Nanobody design against an Asp23/Gls24 family envelope stress response protein from Georgenia

Target sequence: MAEQRGAVRVTDRVVERIARTAVLQVDGVAPEGSTTGAIGGALGRTYPRVDCTVAGDHVRVSVEIEMLWPASAARVAREVQEAVADQLGRYAGLRADTVHVLVARVAAAAQEPRRVQ

Starting nanobody, numbered sequentially along the chain: QVQLVESGGGVVQPGRSLRLSCAASGSTSSIYYMGWYRQAPGKQRELVASINLLPNFINYADSVKGRFTISRDNSKNTMYLQMNSLKPEDTAVYYCYAETAILIGGRLYPEGDYWGQGTQVTVSS

A model of the two together, with the target as the first chain:
């Protein structure tokens, strides 16, 4: 069975990087490598996890994120969907027909209390 | 092809600063992503800080936020990591990393990924 179309998706790091950047720009998404204080991090999972399947000018995206409490899961998921679709269109010329977002973990902000935002 | 050469590592006391440099040479105009990763003995390599160039976006690991600053000098094709308030936990080999892409028919395609050979940072009293 020929896997040329599947192999393109596996080696398309530019598409993955654009999508990952879009995810990380959304307020309430935990940054890469932020799982060190959480009990689930012992299994080696690193968030965000991004899968992109490219077919022609179209892309299907699945995203798993860690969200920072007390952010709204509904708002974060919606903003992730919108940001991923926008950035892939803008920088990769791809139409993101489907952006599936899973909030896989919720973590509290680990920072010391500071008076200023 | 891109070559990456790190410099600036060393041994310092806790609370002191170091500045790492990563000089990129070769087909550097194709670089769209650069970052610093580190690996302590017995641990997995982890992201410290990164710069995306499309669009311009900087990300930091939680453990270094507020202490480390990543930057890039466009004219010298050099990325920097300013490391302030160093802790023993920052002891690791620090690696420079870059990804390149090419534009074909209006779409970007990945071209390659590249690692430097690493520079040791040791923070000890």

All structures and binding outcomes here were predicted by computation, and none was measured.

Candidate 1. With E99→Q in the binder's CDR3, predicted affinity fell. E99 had formed salt bridges with the target's R13 and R17, whereas the variant could not be placed reliably. Glutamine keeps roughly the same shape without the charge, which suggests that charge mattered here. The starting sequence remained the working design.

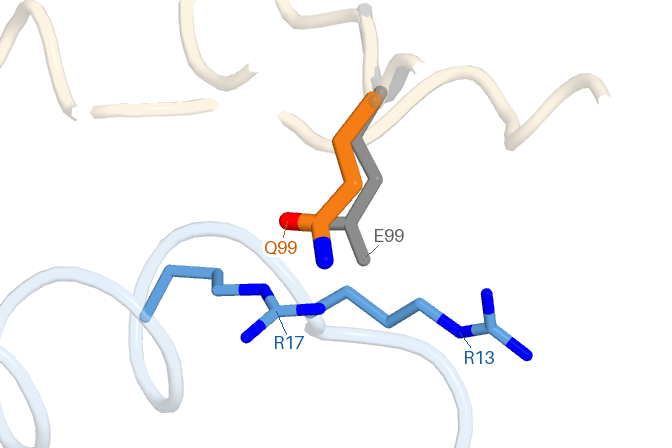
E99→Q overlaid on the earlier pose near target R13 and R17, with the old side chain gray, the new one orange and target residues blue. Throughout, dashed lines are the polar contacts of just the one model drawn; the text counts only contacts that most of the models share.

Candidate 2. E99→S, at the same position, was predicted to diminish binding and was not kept. No dependable binding geometry emerged. Serine is short and neutral, so it probably offered neither the reach nor the charge that had paired glutamate with the target's arginines.

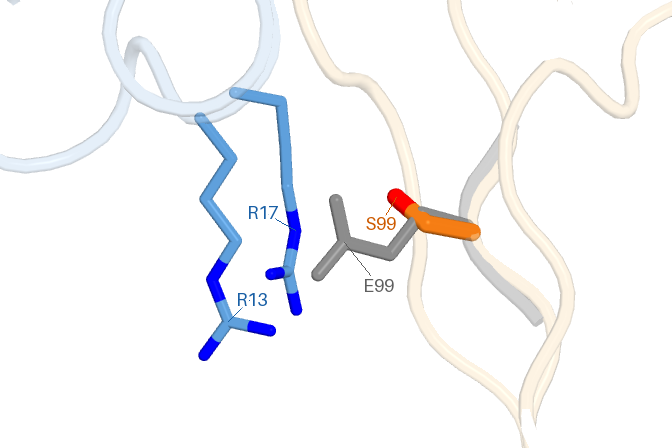
E99→S superimposed on the earlier pose, with target R13 and R17.

Candidate 3. The CDR1 edit Y33→R was expected to reduce affinity, so the tyrosine stayed. Y33 had rested against the target's R17 and hydrogen-bonded to it. The variant's placement was uncertain, but replacing an aromatic ring with a positive charge beside an arginine plausibly introduced repulsion.

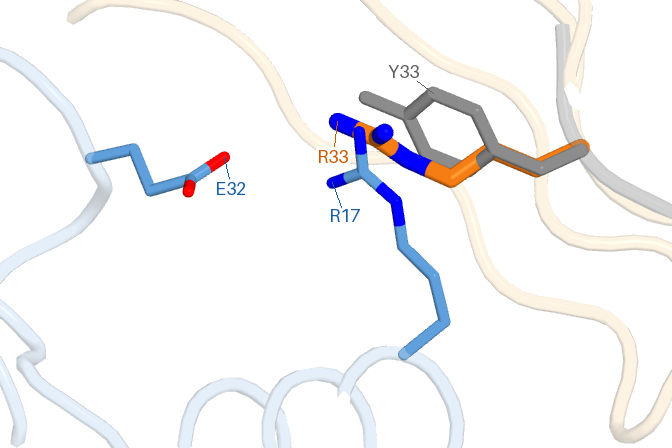
Y33→R laid over the earlier pose, with target R17 and E32.

Candidate 4. Predicted affinity was lower with L108→F in CDR3, and the edit was dropped. L108 had made a hydrophobic contact with the target's V14. Phenylalanine is also hydrophobic, but its larger, rigid ring may have fitted poorly. Without a trustworthy model of the complex, that explanation remained tentative.

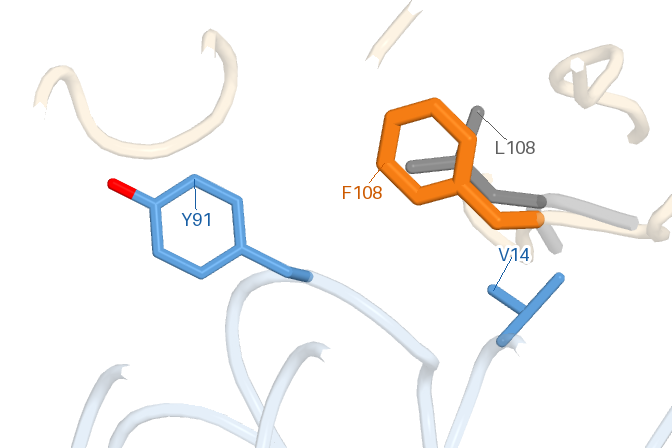
L108→F beside target V14 and Y91.

Candidate 5. Combining P55→E in CDR2 with P110→Y in CDR3 reduced predicted binding, and neither was adopted. P55 had lain against the target's T21 and Y91, and P110 against its R13 and V14. Replacing both prolines could have loosened the loops, but the pose was unresolved and the loss could not be assigned to either edit.

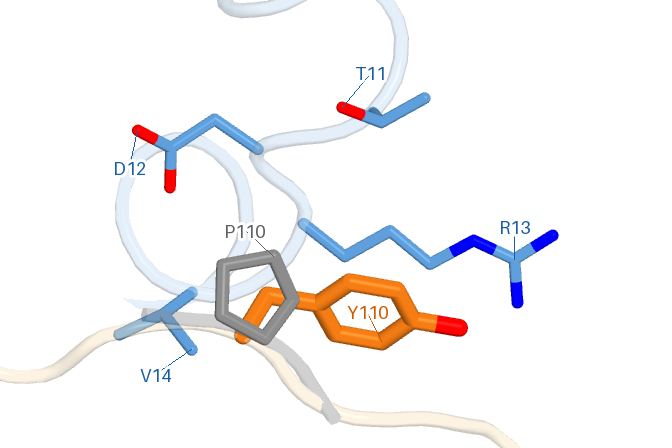
P110→Y overlaid on the earlier pose, with target T11, D12, R13 and V14.

Candidate 6. Predicted affinity rose sharply with F57→Y in CDR2, and this became the working design. Like the phenylalanine, the tyrosine sat against the target's T21, L24 and Q25. Its hydroxyl may suit this partly polar helical surface while the ring preserves the packing, but the unchanged contacts did not explain so large a gain.

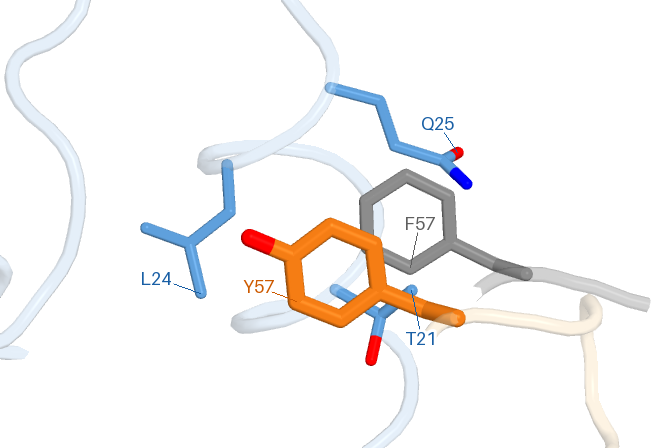
F57→Y alongside target T21, L24 and Q25.

Candidate 7. R107→F in CDR3 was predicted to diminish binding greatly and was discarded. In the working design, R107 formed a salt bridge with the target's D12 and leaned on its L94, despite lying near the like-charged R9. The variant had no reliable pose. Phenylalanine can make nonpolar contacts but cannot pair with an acid, which may account for the loss.

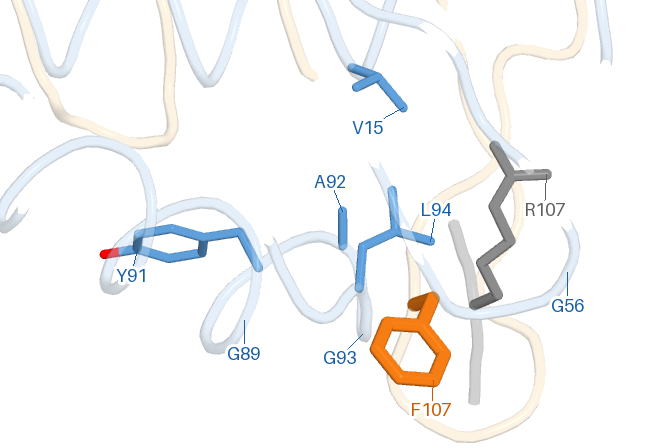
R107→F set on the earlier pose, with target residues including Y91, A92, G93 and L94.

Candidate 8. Together, N59→I in CDR2 and Y109→G in CDR3 lowered predicted affinity, and both were left behind. N59 had hydrogen-bonded to the target's E32, whereas isoleucine only grazed L24 and E32. Binder position 109 was peripheral either way, with tyrosine brushing the target's V14 and glycine its D12 and V14. The binder's G112 gained a backbone hydrogen bond to target R13. Losing the bond to E32 may have hurt, as may a more flexible CDR3, but the edits were not separated.

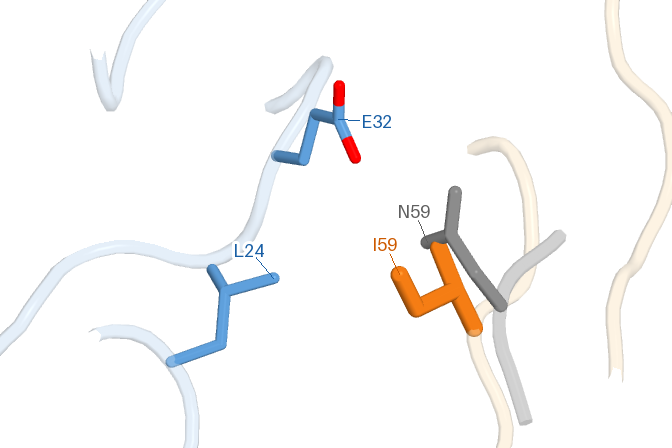
N59→I next to target L24 and E32.

Candidate 9. With R107→V, predicted affinity was much lower, and the working design stood. The complex could not be modelled with confidence. Valine lacks the charge that had engaged the target's D12 and may be too short to reach its L94, so a small hydrophobic residue seemed no better a substitute than an aromatic one.

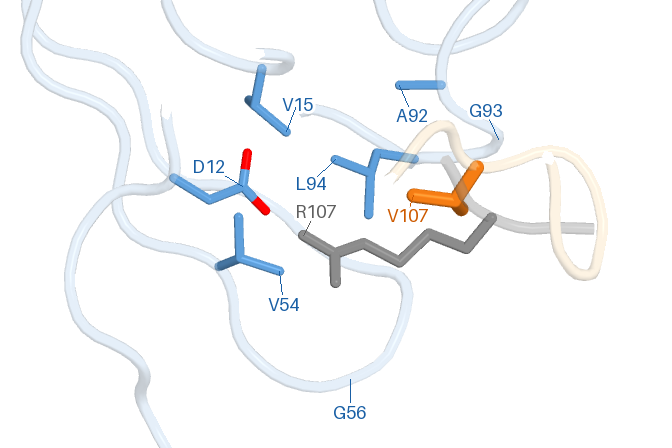
R107→V superimposed on the earlier pose, with target residues including D12, V54, G56 and L94.

Candidate 10. P110→D in CDR3 improved predicted binding and was carried into the working design. The proline had been touching the target's D12 and V14. Aspartate lay against R13 and V14 and formed a salt bridge with R13, although it also sat near the negative D12. Meanwhile, the binder's R107 exchanged its salt bridge with D12 for a hydrogen bond to the backbone of target G56. The added attraction to R13 apparently outweighed the costs.

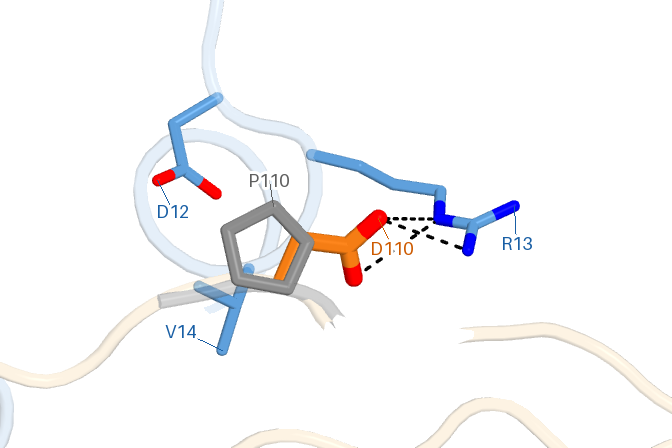
P110→D beside target D12, R13 and V14.

Candidate 11. Pairing P55→E with R107→F was expected to reduce affinity severely, and the pair was rejected. P55 had contacted the target's T21 and Y91, while R107 had bonded to the G56 backbone and rested on L94. With no credible pose, the new contacts were unknown, and this candidate alone could not apportion the loss.

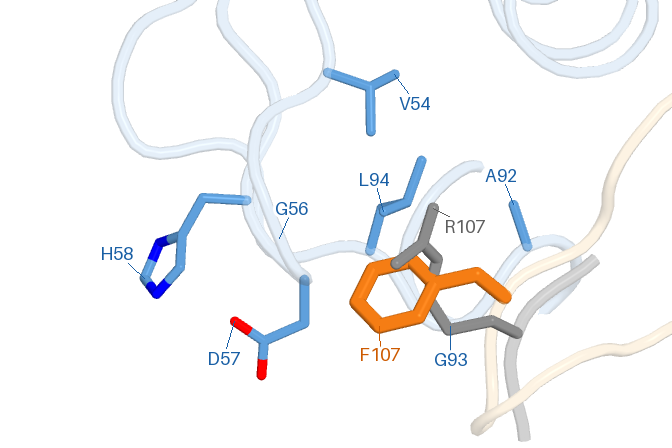
R107→F laid over the earlier pose, with target residues including V54, G56 and L94.

Candidate 12. R107→F alone, now with D110 present, lowered predicted affinity and was not retained. The binder shifted, and F107 lay along target R90, Y91, A92 and G93 instead of engaging G56 and L94. Binder L47 and N52 gained contacts with target E32 and T21, respectively, and Y57 hydrogen-bonded to the L24 backbone. However, the binder lost the salt bridge from E99 to R13, the contact from A101 to V14 and the backbone hydrogen bond from L108 to A92. The ring seemed to find a surface at the expense of the CDR3 anchors. The drop was smaller than in candidate 11, suggesting that P55→E had added to the loss in that setting.

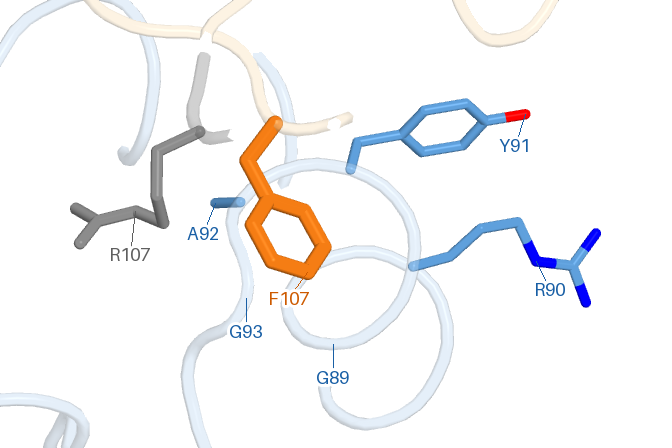
R107→F with the old binder overlaid on the new pose, near target G89, R90, Y91, A92 and G93.

Candidate 13. Predicted affinity fell steeply with E99→R, so glutamate was retained. E99 had nestled against the target's R13 and formed salt bridges with R13 and R17. No reliable pose was found, but reversing the charge probably turned attraction into repulsion. The milder losses with neutral glutamine and serine agreed with this, although they came from an earlier working design.

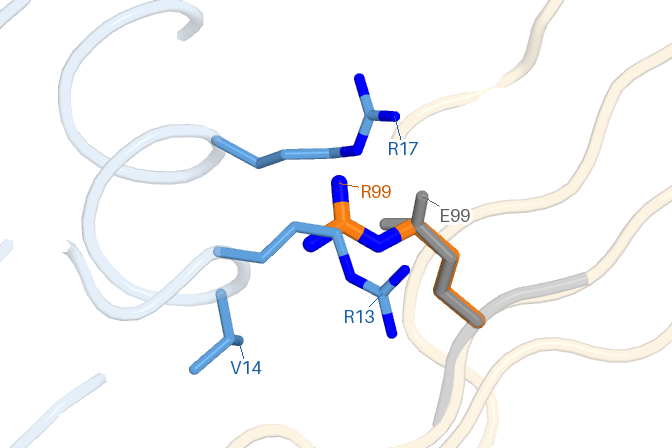
E99→R set on the earlier pose, with target R13, V14 and R17.

Candidate 14. R107→W left predicted binding greatly reduced and was set aside, with its placement on the target unresolved. Tryptophan can donate a hydrogen bond, but its bulky ring probably could not reproduce arginine's reach to the target's G56 backbone while lying against L94. Together with the phenylalanine and valine results, this pointed to a preference for a long, flexible side chain with a polar tip.

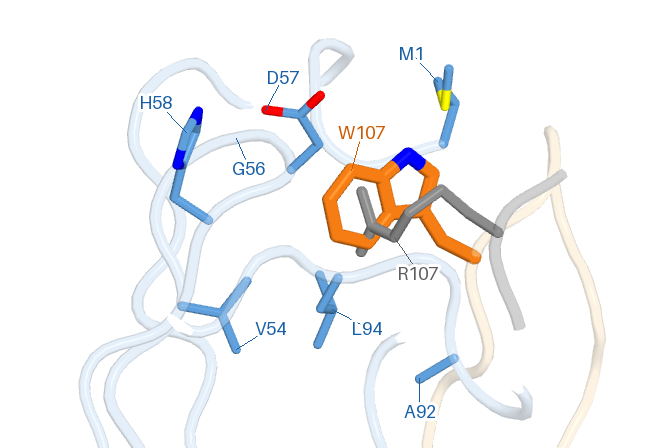
R107→W near target residues including V54, G56, A92 and L94.

Candidate 15. N52→F and P55→E, both in CDR2, were together predicted to boost binding, and both entered the working design. N52 had hydrogen-bonded to the target's T21, whereas F52 covered R17, I18 and T21. E55 kept the proline's contacts with target T21 and Y91, extended to Q25 and Q87, hydrogen-bonded to Q25 and Y91, and formed a salt bridge with R90. Binder L54 gained contact with I18 and a backbone hydrogen bond to Y91, which L108 now also touched. Broader packing and new polar bonds plausibly explained the gain, but neither edit was tested alone, and P55→E had also appeared in two pairs with lower predicted affinity.

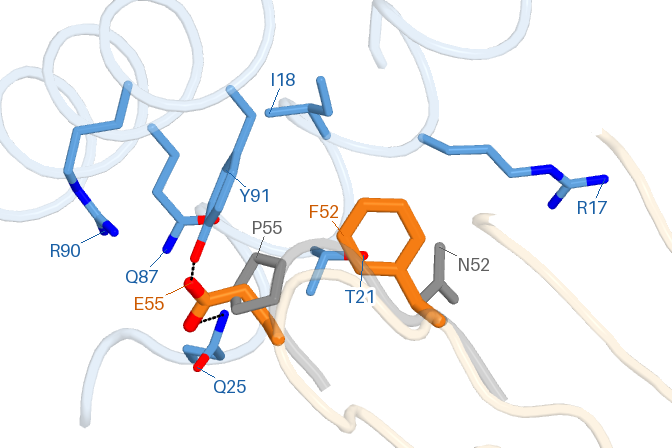
N52→F and P55→E among target R17, I18, T21, Q25, Q87, R90 and Y91.

The best design overall was candidate 15, which carried N52→F, P55→E, F57→Y and P110→D. Its predicted affinity was much higher than that of the starting nanobody, and its interface was modelled with confidence.

Final sequence: QVQLVESGGGVVQPGRSLRLSCAASGSTSSIYYMGWYRQAPGKQRELVASIFLLENYINYADSVKGRFTISRDNSKNTMYLQMNSLKPEDTAVYYCYAETAILIGGRLYDEGDYWGQGTQVTVSS

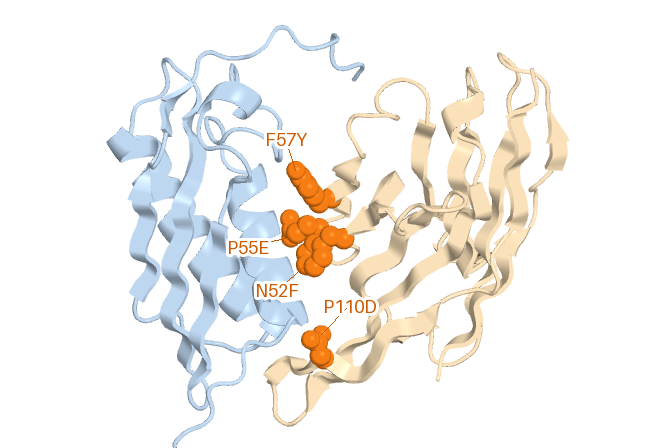
The whole final complex, with the target pale blue, the binder pale orange and side chains that differ from the start shown as orange spheres.

The predictions favored acidic binder residues facing the target's helical R13 and R17. E99 paired with both arginines, and D110 and D113 joined it at R13. Aromatics surrounded the same patch, with binder Y32 and Y33 against R17 and Y97 hydrogen-bonded to R13. Farther along the helix, the target's T21, L24 and Q25 favored tyrosine over phenylalanine at binder position 57. An aromatic at 52 over target I18 and a glutamate at 55 reaching target R90 were supported only as a pair.

The models also favored keeping the binder's R107 against target G56 and L94, its L108 against V14, Y91 and A92, and, less certainly, its N59 bonded to E32. On these predictions, the changes to avoid were neutralizing or reversing the charge at binder position 99, placing arginine at 33, enlarging 108 to phenylalanine, and putting a hydrophobic side chain at 107.